# Designing a minibinder against a DUF2190 family protein

How can a small protein grip a surface where nonpolar and charged groups sit side by side? This site, on a DUF2190 family protein from Chitinophagaceae, mixes valines and alanines with several aspartates and a lysine. Covering the nonpolar side chains risks stripping water from the charged ones, which then need new partners.

Target sequence: MLNQIQSGYSLQLAAPADGVVGGQMYGVGNFIGVVVADAAEGEQFTLVIKGAFDAVKKKAGEAWSQGDALYYSADDGLTKTAGADPVLPLAGYAYADAASADVVGSILLK

Starting binder, 92 residues: HLPLRRALAAIERRGFRITAPSEREKRNLFWFRVRVRAADGRRVDVEGVIRRLGPRAVRLIFVEAPKGLSLREVRAHRRRMERAARRAARAA

Predicted structure:
Amino acid sequence: MLNQIQSGYSLQLAAPADGVVGGQMYGVGNFIGVVVADAAEGEQFTLVIKGAFDAVKKKAGEAWSQGDALYYSADDGLTKTAGADPVLPLAGYAYADAASADVVGSILLK
Amino acid sequence: HLPLRRALAAIERRGFRITAPSEREKRNLFWFRVRVRAADGRRVDVEGVIRRLGPRAVRLIFVEAPKGLSLREVRAHRRRMERAARRAARAA
């Protein structure tokens, strides 16, 4: 592929002010994914934007059914509520059910 | 699972609060939260999950970067907690 940059399953980004930790979710606009490894502010890190991941932050108080659309909030984690002002970006779909009280869940990234 | 119970107990003895999993979290995921002191003296909450990788092995997965800790502090706390949990799970 003469004009292909990469496979499109990951991005290289600069870490924000508080850094990132491996396994956390992270978003830049509509690019939502899981961080591969820890990075300090300004260091490059890999964001995986395809695949299924467990142990990602879930907004407590919402039960998930497998297949539910999940939206990303930096403050609350994944939520079923896209909201308004602003509308949260779609991150993917619930990979499995999750109980209302659960604080982590599983996602299949869009 | 006896080694997992020992690992969780070791973490709790260090002042960590662990929430028991729901029925779905019986995939060996346990939420933890602990307050630690940063190098500048501030108290910072660290939270994440404890994942069982095998009969005697656990891993701590942070769900977000703890505000107010440097990466070095985050790695040190994570390493210390994982060692303590692994040691307790392997003890006979």

All structures and effects on binding here come from computer predictions, not from experiments. Each step mutates the binder and is compared with the template, the best design up to that point.

## 1. What happens on changing tryptophan 31 to methionine?

Predicted binding is essentially unchanged, and the template stays. Trp31, on the binder's second strand, rests against the target's Val103, and methionine does the same. This contact appears to accept a flexible nonpolar chain as readily as a ring.

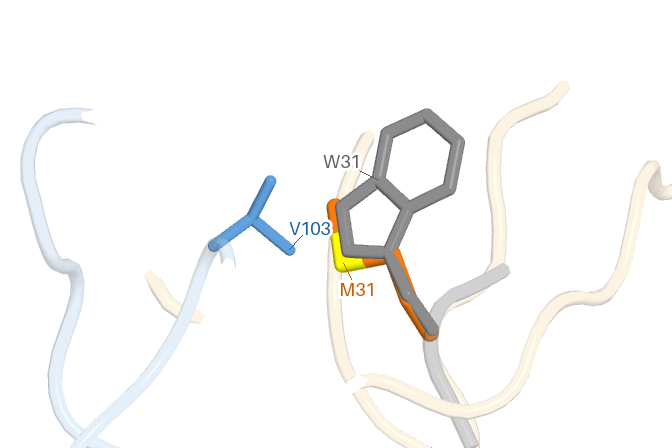
Tryptophan 31 to methionine beside the target's Val103, with the old side chain gray, the new one orange and target residues blue. These views use one predicted model apiece and draw its polar contacts as dashes; only those that persist from model to model count as bonds in the text.

## 2. How does lysine 67 to phenylalanine fare?

The variant is predicted to bind more weakly and is dropped. Lys67, in a binder loop, forms a salt bridge with the target's Asp18. With phenylalanine, no reliable binding arrangement emerges, plausibly because an uncharged ring cannot pair with the carboxylate.

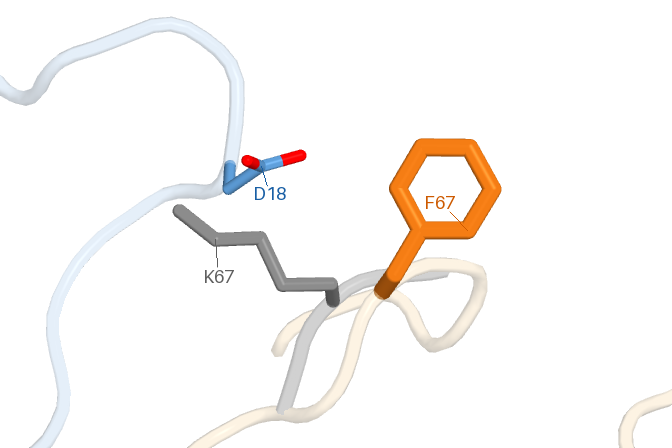
Lysine 67 to phenylalanine, overlaid on the template's pose, near the target's Asp18.

## 3. What does glycine 68 to serine do?

This mutation is computed to be unfavorable and is not kept. Gly68, in the same loop, only grazes the target's Asp18, yet serine leaves the binder's placement uncertain. So slight a contact explains little; perhaps the loop needs glycine's backbone freedom.

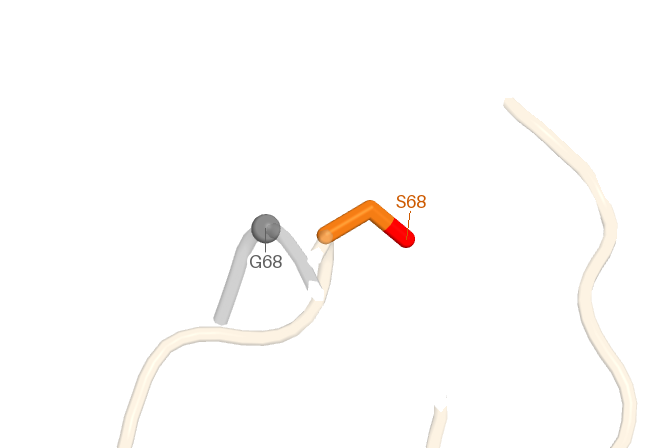
Glycine 68 to serine, with no target residue close enough to be drawn.

## 4. What comes of serine 22 to lysine, arginine 51 to tyrosine and glutamate 64 to aspartate?

Together they leave predicted binding about level, so the template stands. On the binder's first strand, Ser22 brushes the target's Ala99 and Asp102, while lysine finds no lasting partner. On the third, Tyr51 replaces a salt bridge to the target's Asp54 with a hydrogen bond. Loop residue Asp64 preserves the salt bridge to the target's Lys57, and the binder's Leu29 loses the target's Ala55. Keeping both target charges partnered may be why the set is tolerated.

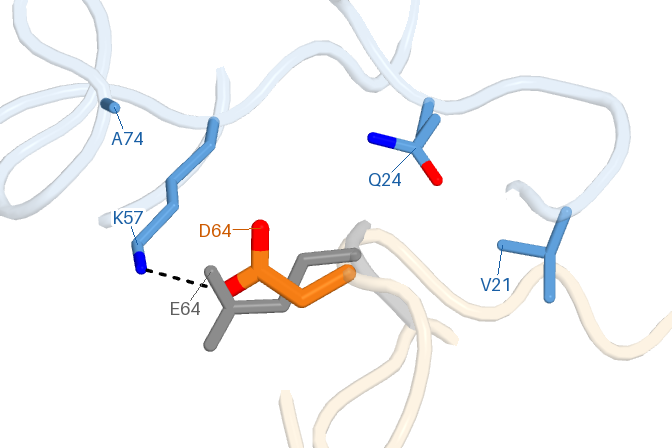
Glutamate 64 to aspartate, with the target's Val21, Gln24, Lys57 and Ala74.

## 5. What is the effect of leucine 71 to glutamate?

The binder is predicted to bind more weakly, and leucine stays. Leu71, on the second helix, lies against the target's Asp38, Ala39 and Ala40. The glutamate variant cannot be placed with confidence. It probably loses nonpolar packing while bringing a negative charge to an acidic loop.

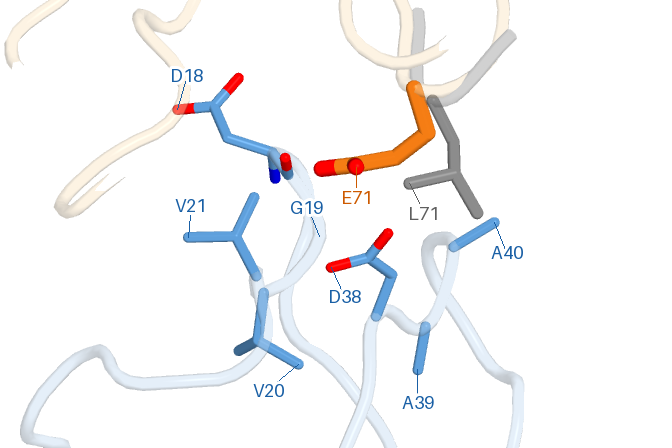
Leucine 71 to glutamate, overlaid on the template's pose, near the target's Asp18 to Val21 and Asp38 to Ala40.

## 6. And valine 74 to leucine?

The prediction hardly moves, and the template is retained. Both side chains, on the binder's second helix, just skim the target's Val21. The extra carbon apparently adds no useful packing.

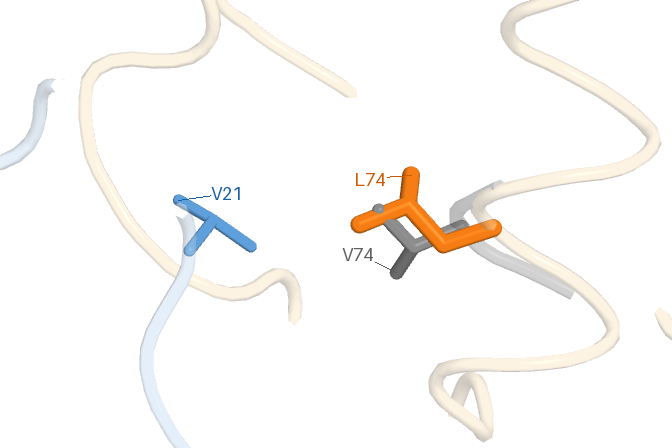
Valine 74 to leucine beside the target's Val21.

## 7. How about leucine 71 to arginine?

Arginine is computed to be unfavorable and is discarded. Leucine's packing on the target's Asp38 to Ala40 gives way to an uncertain arrangement. Since both charges fare poorly here, nonpolar fit seems to matter more than pairing with the nearby acid.

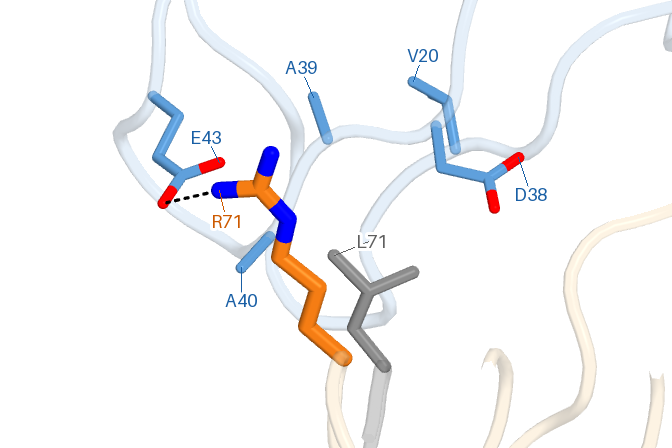
Leucine 71 to arginine, with the target's Val20, Asp38, Ala39, Ala40 and Glu43.

## 8. What follows from valine 63 to aspartate?

This variant is predicted to bind more weakly, so it is set aside. Val63, in a binder loop, leans on the target's Lys57. Aspartate might in principle pair with that lysine, but no dependable complex results. The binder's Glu64 already does so, and a second carboxylate may be costly to bury.

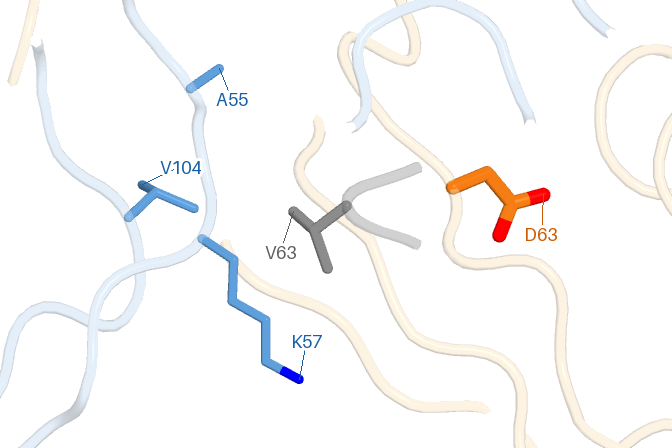
Valine 63 to aspartate, overlaid on the template's pose, near the target's Ala55, Lys57 and Val104.

## 9. What do arginine 24 to alanine, arginine 51 to asparagine and lysine 67 to glutamate do together?

The combination is computed to be unfavorable and goes no further. In the template, loop residue Arg24 grazes the target's Asp102, while Arg51 and Lys67 form salt bridges with its Asp54 and Asp18. The variant has no clear placement. Removing three positive charges facing acids is a likely cause, though their shares cannot be separated.

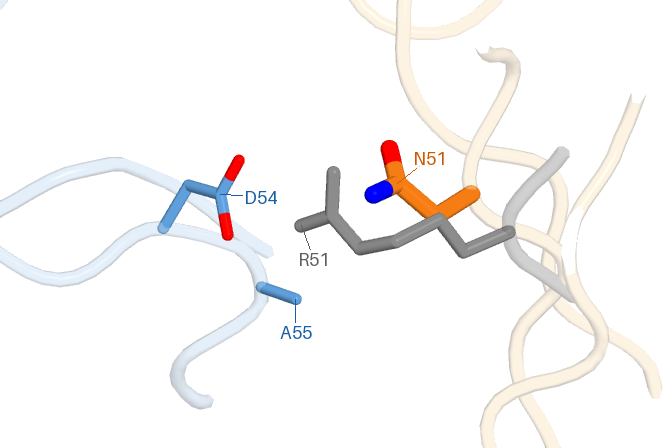
Arginine 51 to asparagine, overlaid on the template's pose, near the target's Asp54 and Ala55.

## 10. What happens with alanine 65 to arginine?

The binder is predicted to bind much more tightly, and this becomes the template. Ala65, in a loop, makes a backbone hydrogen bond with the target's Gln24; Arg65 instead hydrogen-bonds to the backbone of the target's Asp18. Arginine's reach and its several hydrogen-bond donors probably suit that loop. Meanwhile, the binder's Leu29 gains packing on the target's Asp54, and its Phe62 leaves the target's Val21.

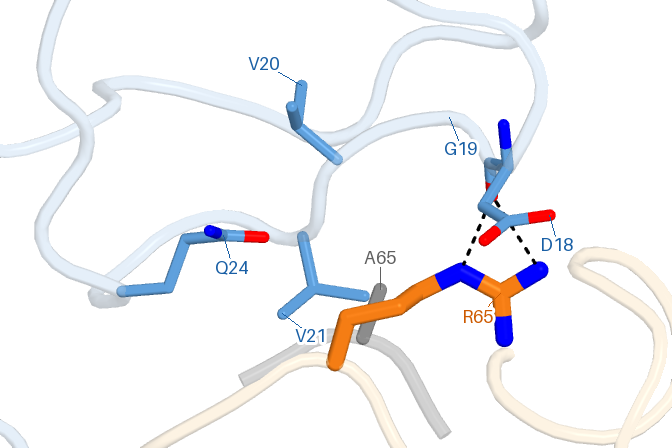
Alanine 65 to arginine, with the target's Asp18, Gly19, Val20, Val21 and Gln24.

## 11. How does arginine 65 to tryptophan compare?

It is computed to be strongly unfavorable, so arginine remains. Tryptophan settles against the target's Val21 and gives up the hydrogen bond to its Asp18 backbone. The binder's Ile61 and Val63 gain packing on the target's Ala55 and Lys57, while its Leu29 and Val49 lose the target's Asp54 and Ala55. The new nonpolar contacts seem a poor substitute for arginine's polar anchor.

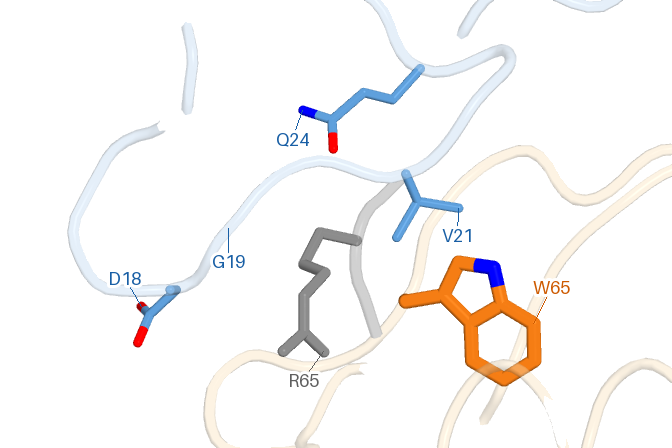
Arginine 65 to tryptophan, with the target's Asp18, Gly19, Val21 and Gln24.

## 12. What about glutamate 64 to lysine, arginine 65 to lysine and leucine 71 to glutamate?

The trio is predicted to bind far more weakly and is rejected. No convincing complex forms. Lys64 would face a like charge in the target's Lys57, Lys65 may not reproduce arginine's hydrogen bond, and Glu71 removes leucine's packing. Only the last has been tried alone, unfavorably, on the starting design.

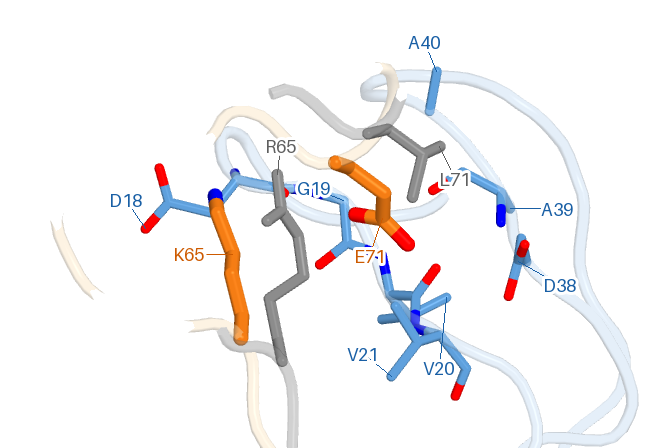
Leucine 71 to glutamate and arginine 65 to lysine, overlaid on the template's pose, near the target's Asp18 to Val21 and Asp38 to Ala40.

## 13. What does arginine 75 to asparagine bring?

The mutation is computed to be highly unfavorable, and the template holds. Arg75 reaches from the binder's second helix to form a salt bridge with the target's Asp38. Asparagine leaves the docking in doubt, presumably because it lacks both the length and the charge.

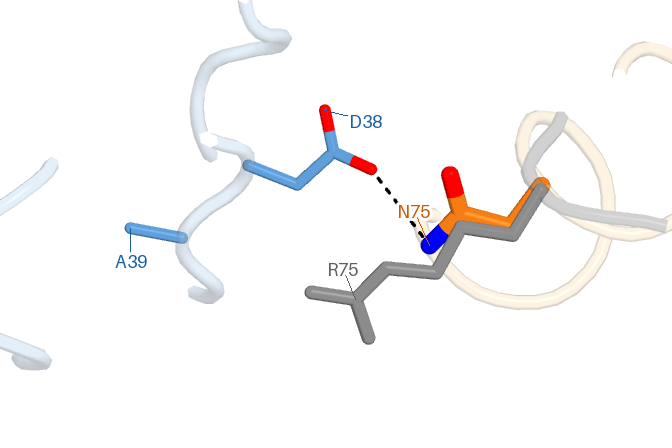
Arginine 75 to asparagine near the target's Asp38 and Ala39.

## 14. How do alanine 9 to arginine, arginine 24 to valine and valine 63 to asparagine fare?

This variant is predicted to bind more tightly and takes over as the template. Position 9, on the first helix, has no lasting target contact either way. Val24 lightly touches the target's Asp102 and Val104, where arginine now had no steady partner. Asn63 turns valine's glancing contacts into a hydrogen bond with the backbone of the target's Ala55, while the binder's Leu29 loses the target's Asp54.

A neutral amide can donate a hydrogen bond that neither valine nor aspartate's side chain offers. That may help, but no mutation is isolated here.

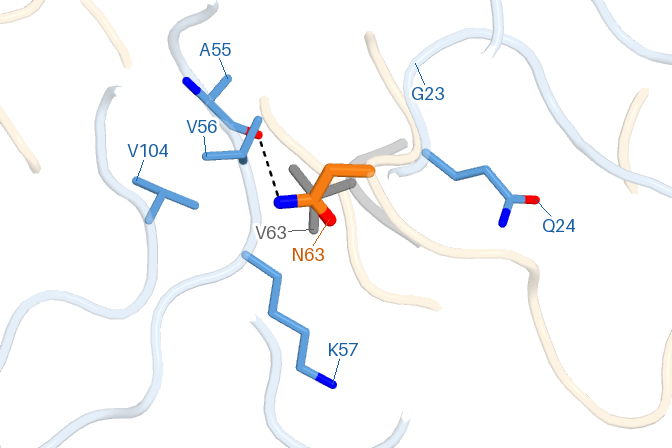
Valine 63 to asparagine, with the target's Gly23, Gln24, Ala55, Val56, Lys57 and Val104.

## 15. What results from arginine 27 to leucine, arginine 51 to isoleucine and glutamate 64 to glutamine?

The set is computed to be very unfavorable and is abandoned. Loop residue Arg27 only brushes the target's Ala96 and Ser106, but Arg51 and Glu64 both pack and form salt bridges, with its Asp54 and Lys57 respectively. The variant finds no trustworthy position. Losing both charge pairs is a plausible reason, though the blame cannot be divided.

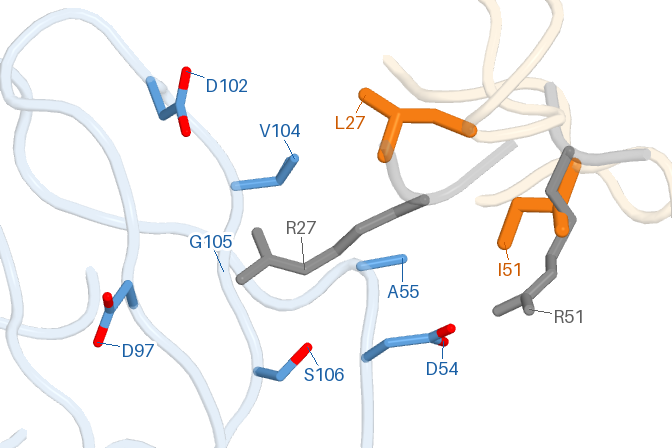
Arginine 27 to leucine and arginine 51 to isoleucine, overlaid on the template's pose, near target residues including Asp54, Ala55, Asp102 and Ser106.

## 16. And arginine 78 to glutamate?

The binder is predicted to bind much more weakly, so Arg78 stays. From the second helix, it supplies another salt bridge to the target's Asp38. With glutamate the arrangement becomes unreliable, as might be expected when attraction turns to repulsion.

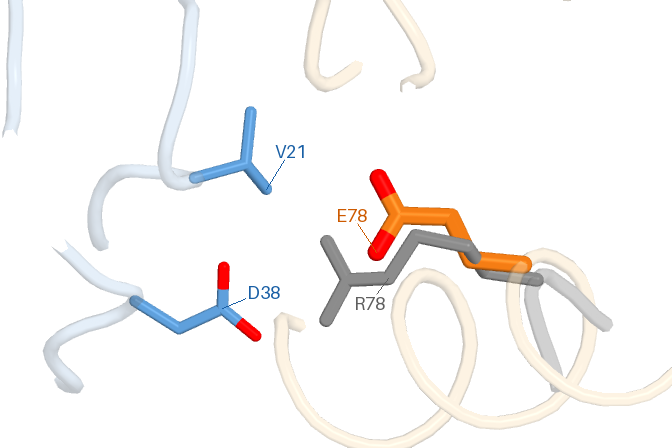
Arginine 78 to glutamate, overlaid on the template's pose, near the target's Val21 and Asp38.

## 17. What is the effect of arginine 14 to alanine?

Alanine is computed to be favorable and enters the template. Neither residue, on the binder's first helix, makes steady contact with the target, so the contacts do not explain the gain. An effect on the binder's own fold is possible.

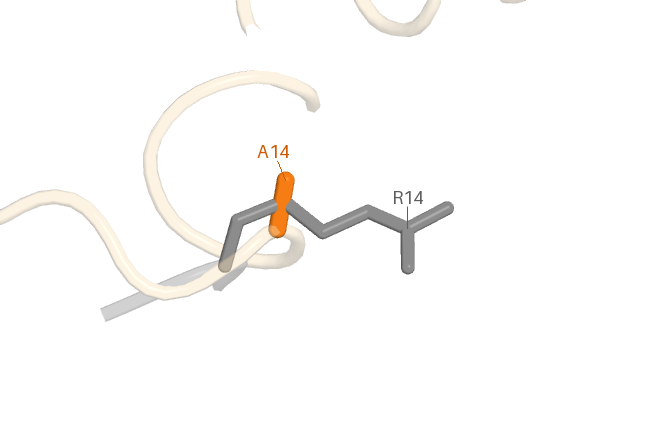
Arginine 14 to alanine, with no target residue close enough to be drawn.

## 18. What happens on changing leucine 71 to alanine?

The variant is predicted to bind far more weakly and is not adopted. Ala71 leaves the target's Asp38 to Ala40 for its Gly19 and Val20, adding a hydrogen bond between its own backbone and that of the target's Asp18. The binder's Arg65 switches from the target's Asp18 backbone to Gly19, and its Val74 packs on the target's Val21. However, the binder's Arg75 loses its salt bridge and its Leu29 loses the target's Ala55. Leucine's bulk seems to keep the helix seated.

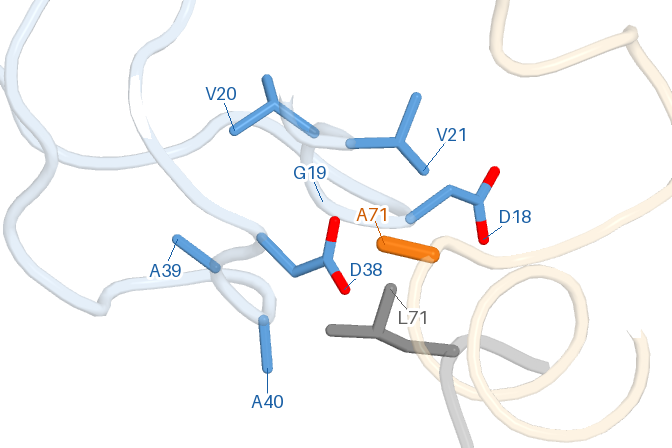
Leucine 71 to alanine, with the target's Asp18 to Val21 and Asp38 to Ala40.

## 19. How does arginine 75 to threonine fare?

Threonine is computed to be unfavorable, and the template is unchanged. Arg75 both packs against the target's Asp38 and pairs with its charge, whereas Thr75 scarcely reaches it. As with asparagine, a short neutral side chain appears inadequate.

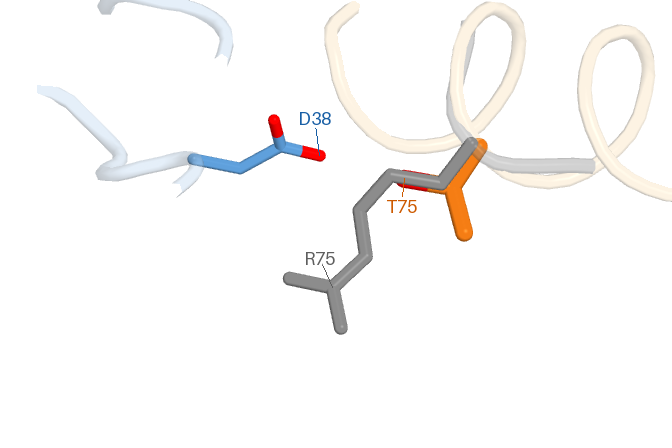
Arginine 75 to threonine beside the target's Asp38.

## What does this target want from a binder?

The best design comes from step 17 and carries Arg9, Ala14, Val24, Asn63 and Arg65. It is predicted to bind much more tightly than the start, with a confidently modelled interface.

Final binder: HLPLRRALRAIERAGFRITAPSEVEKRNLFWFRVRVRAADGRRVDVEGVIRRLGPRAVRLIFNERPKGLSLREVRAHRRRMERAARRAARAA

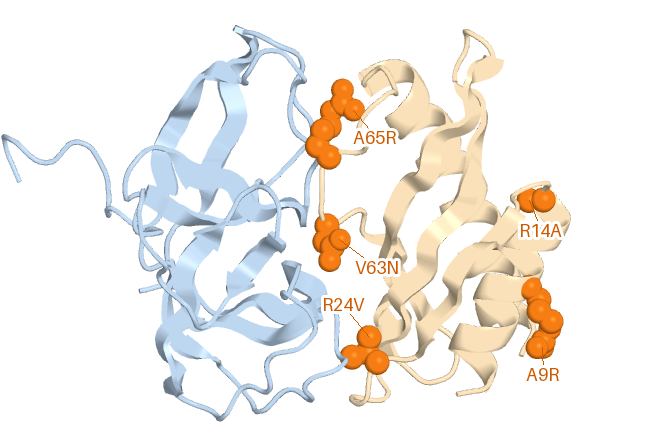
The final complex, with the target pale blue, the binder pale orange and the side chains that differ from the start as orange spheres.

The predictions favor long, positive side chains facing the target's acids: binder Arg75 and Arg78 at Asp38, and Arg51 at Asp54. The target's Lys57 is best met by an acid at binder position 64. They also favor hydrogen bonds to the target's backbone, from Arg65 to Asp18 and, less certainly because it arrives with other mutations, from Asn63 to Ala55.

Nonpolar packing completes the modelled interface. The binder's Leu71 covers the target's Asp38 to Ala40, its Leu29 and Val49 meet Ala55, its Val24 meets Val104, and its Trp31 meets Val103, where methionine also serves on the starting design.

The predictions argue against charging or shrinking binder position 71, shortening Arg75, placing acids at 63 or 78, putting aromatic rings at 65 or 67, and replacing Gly68 with serine.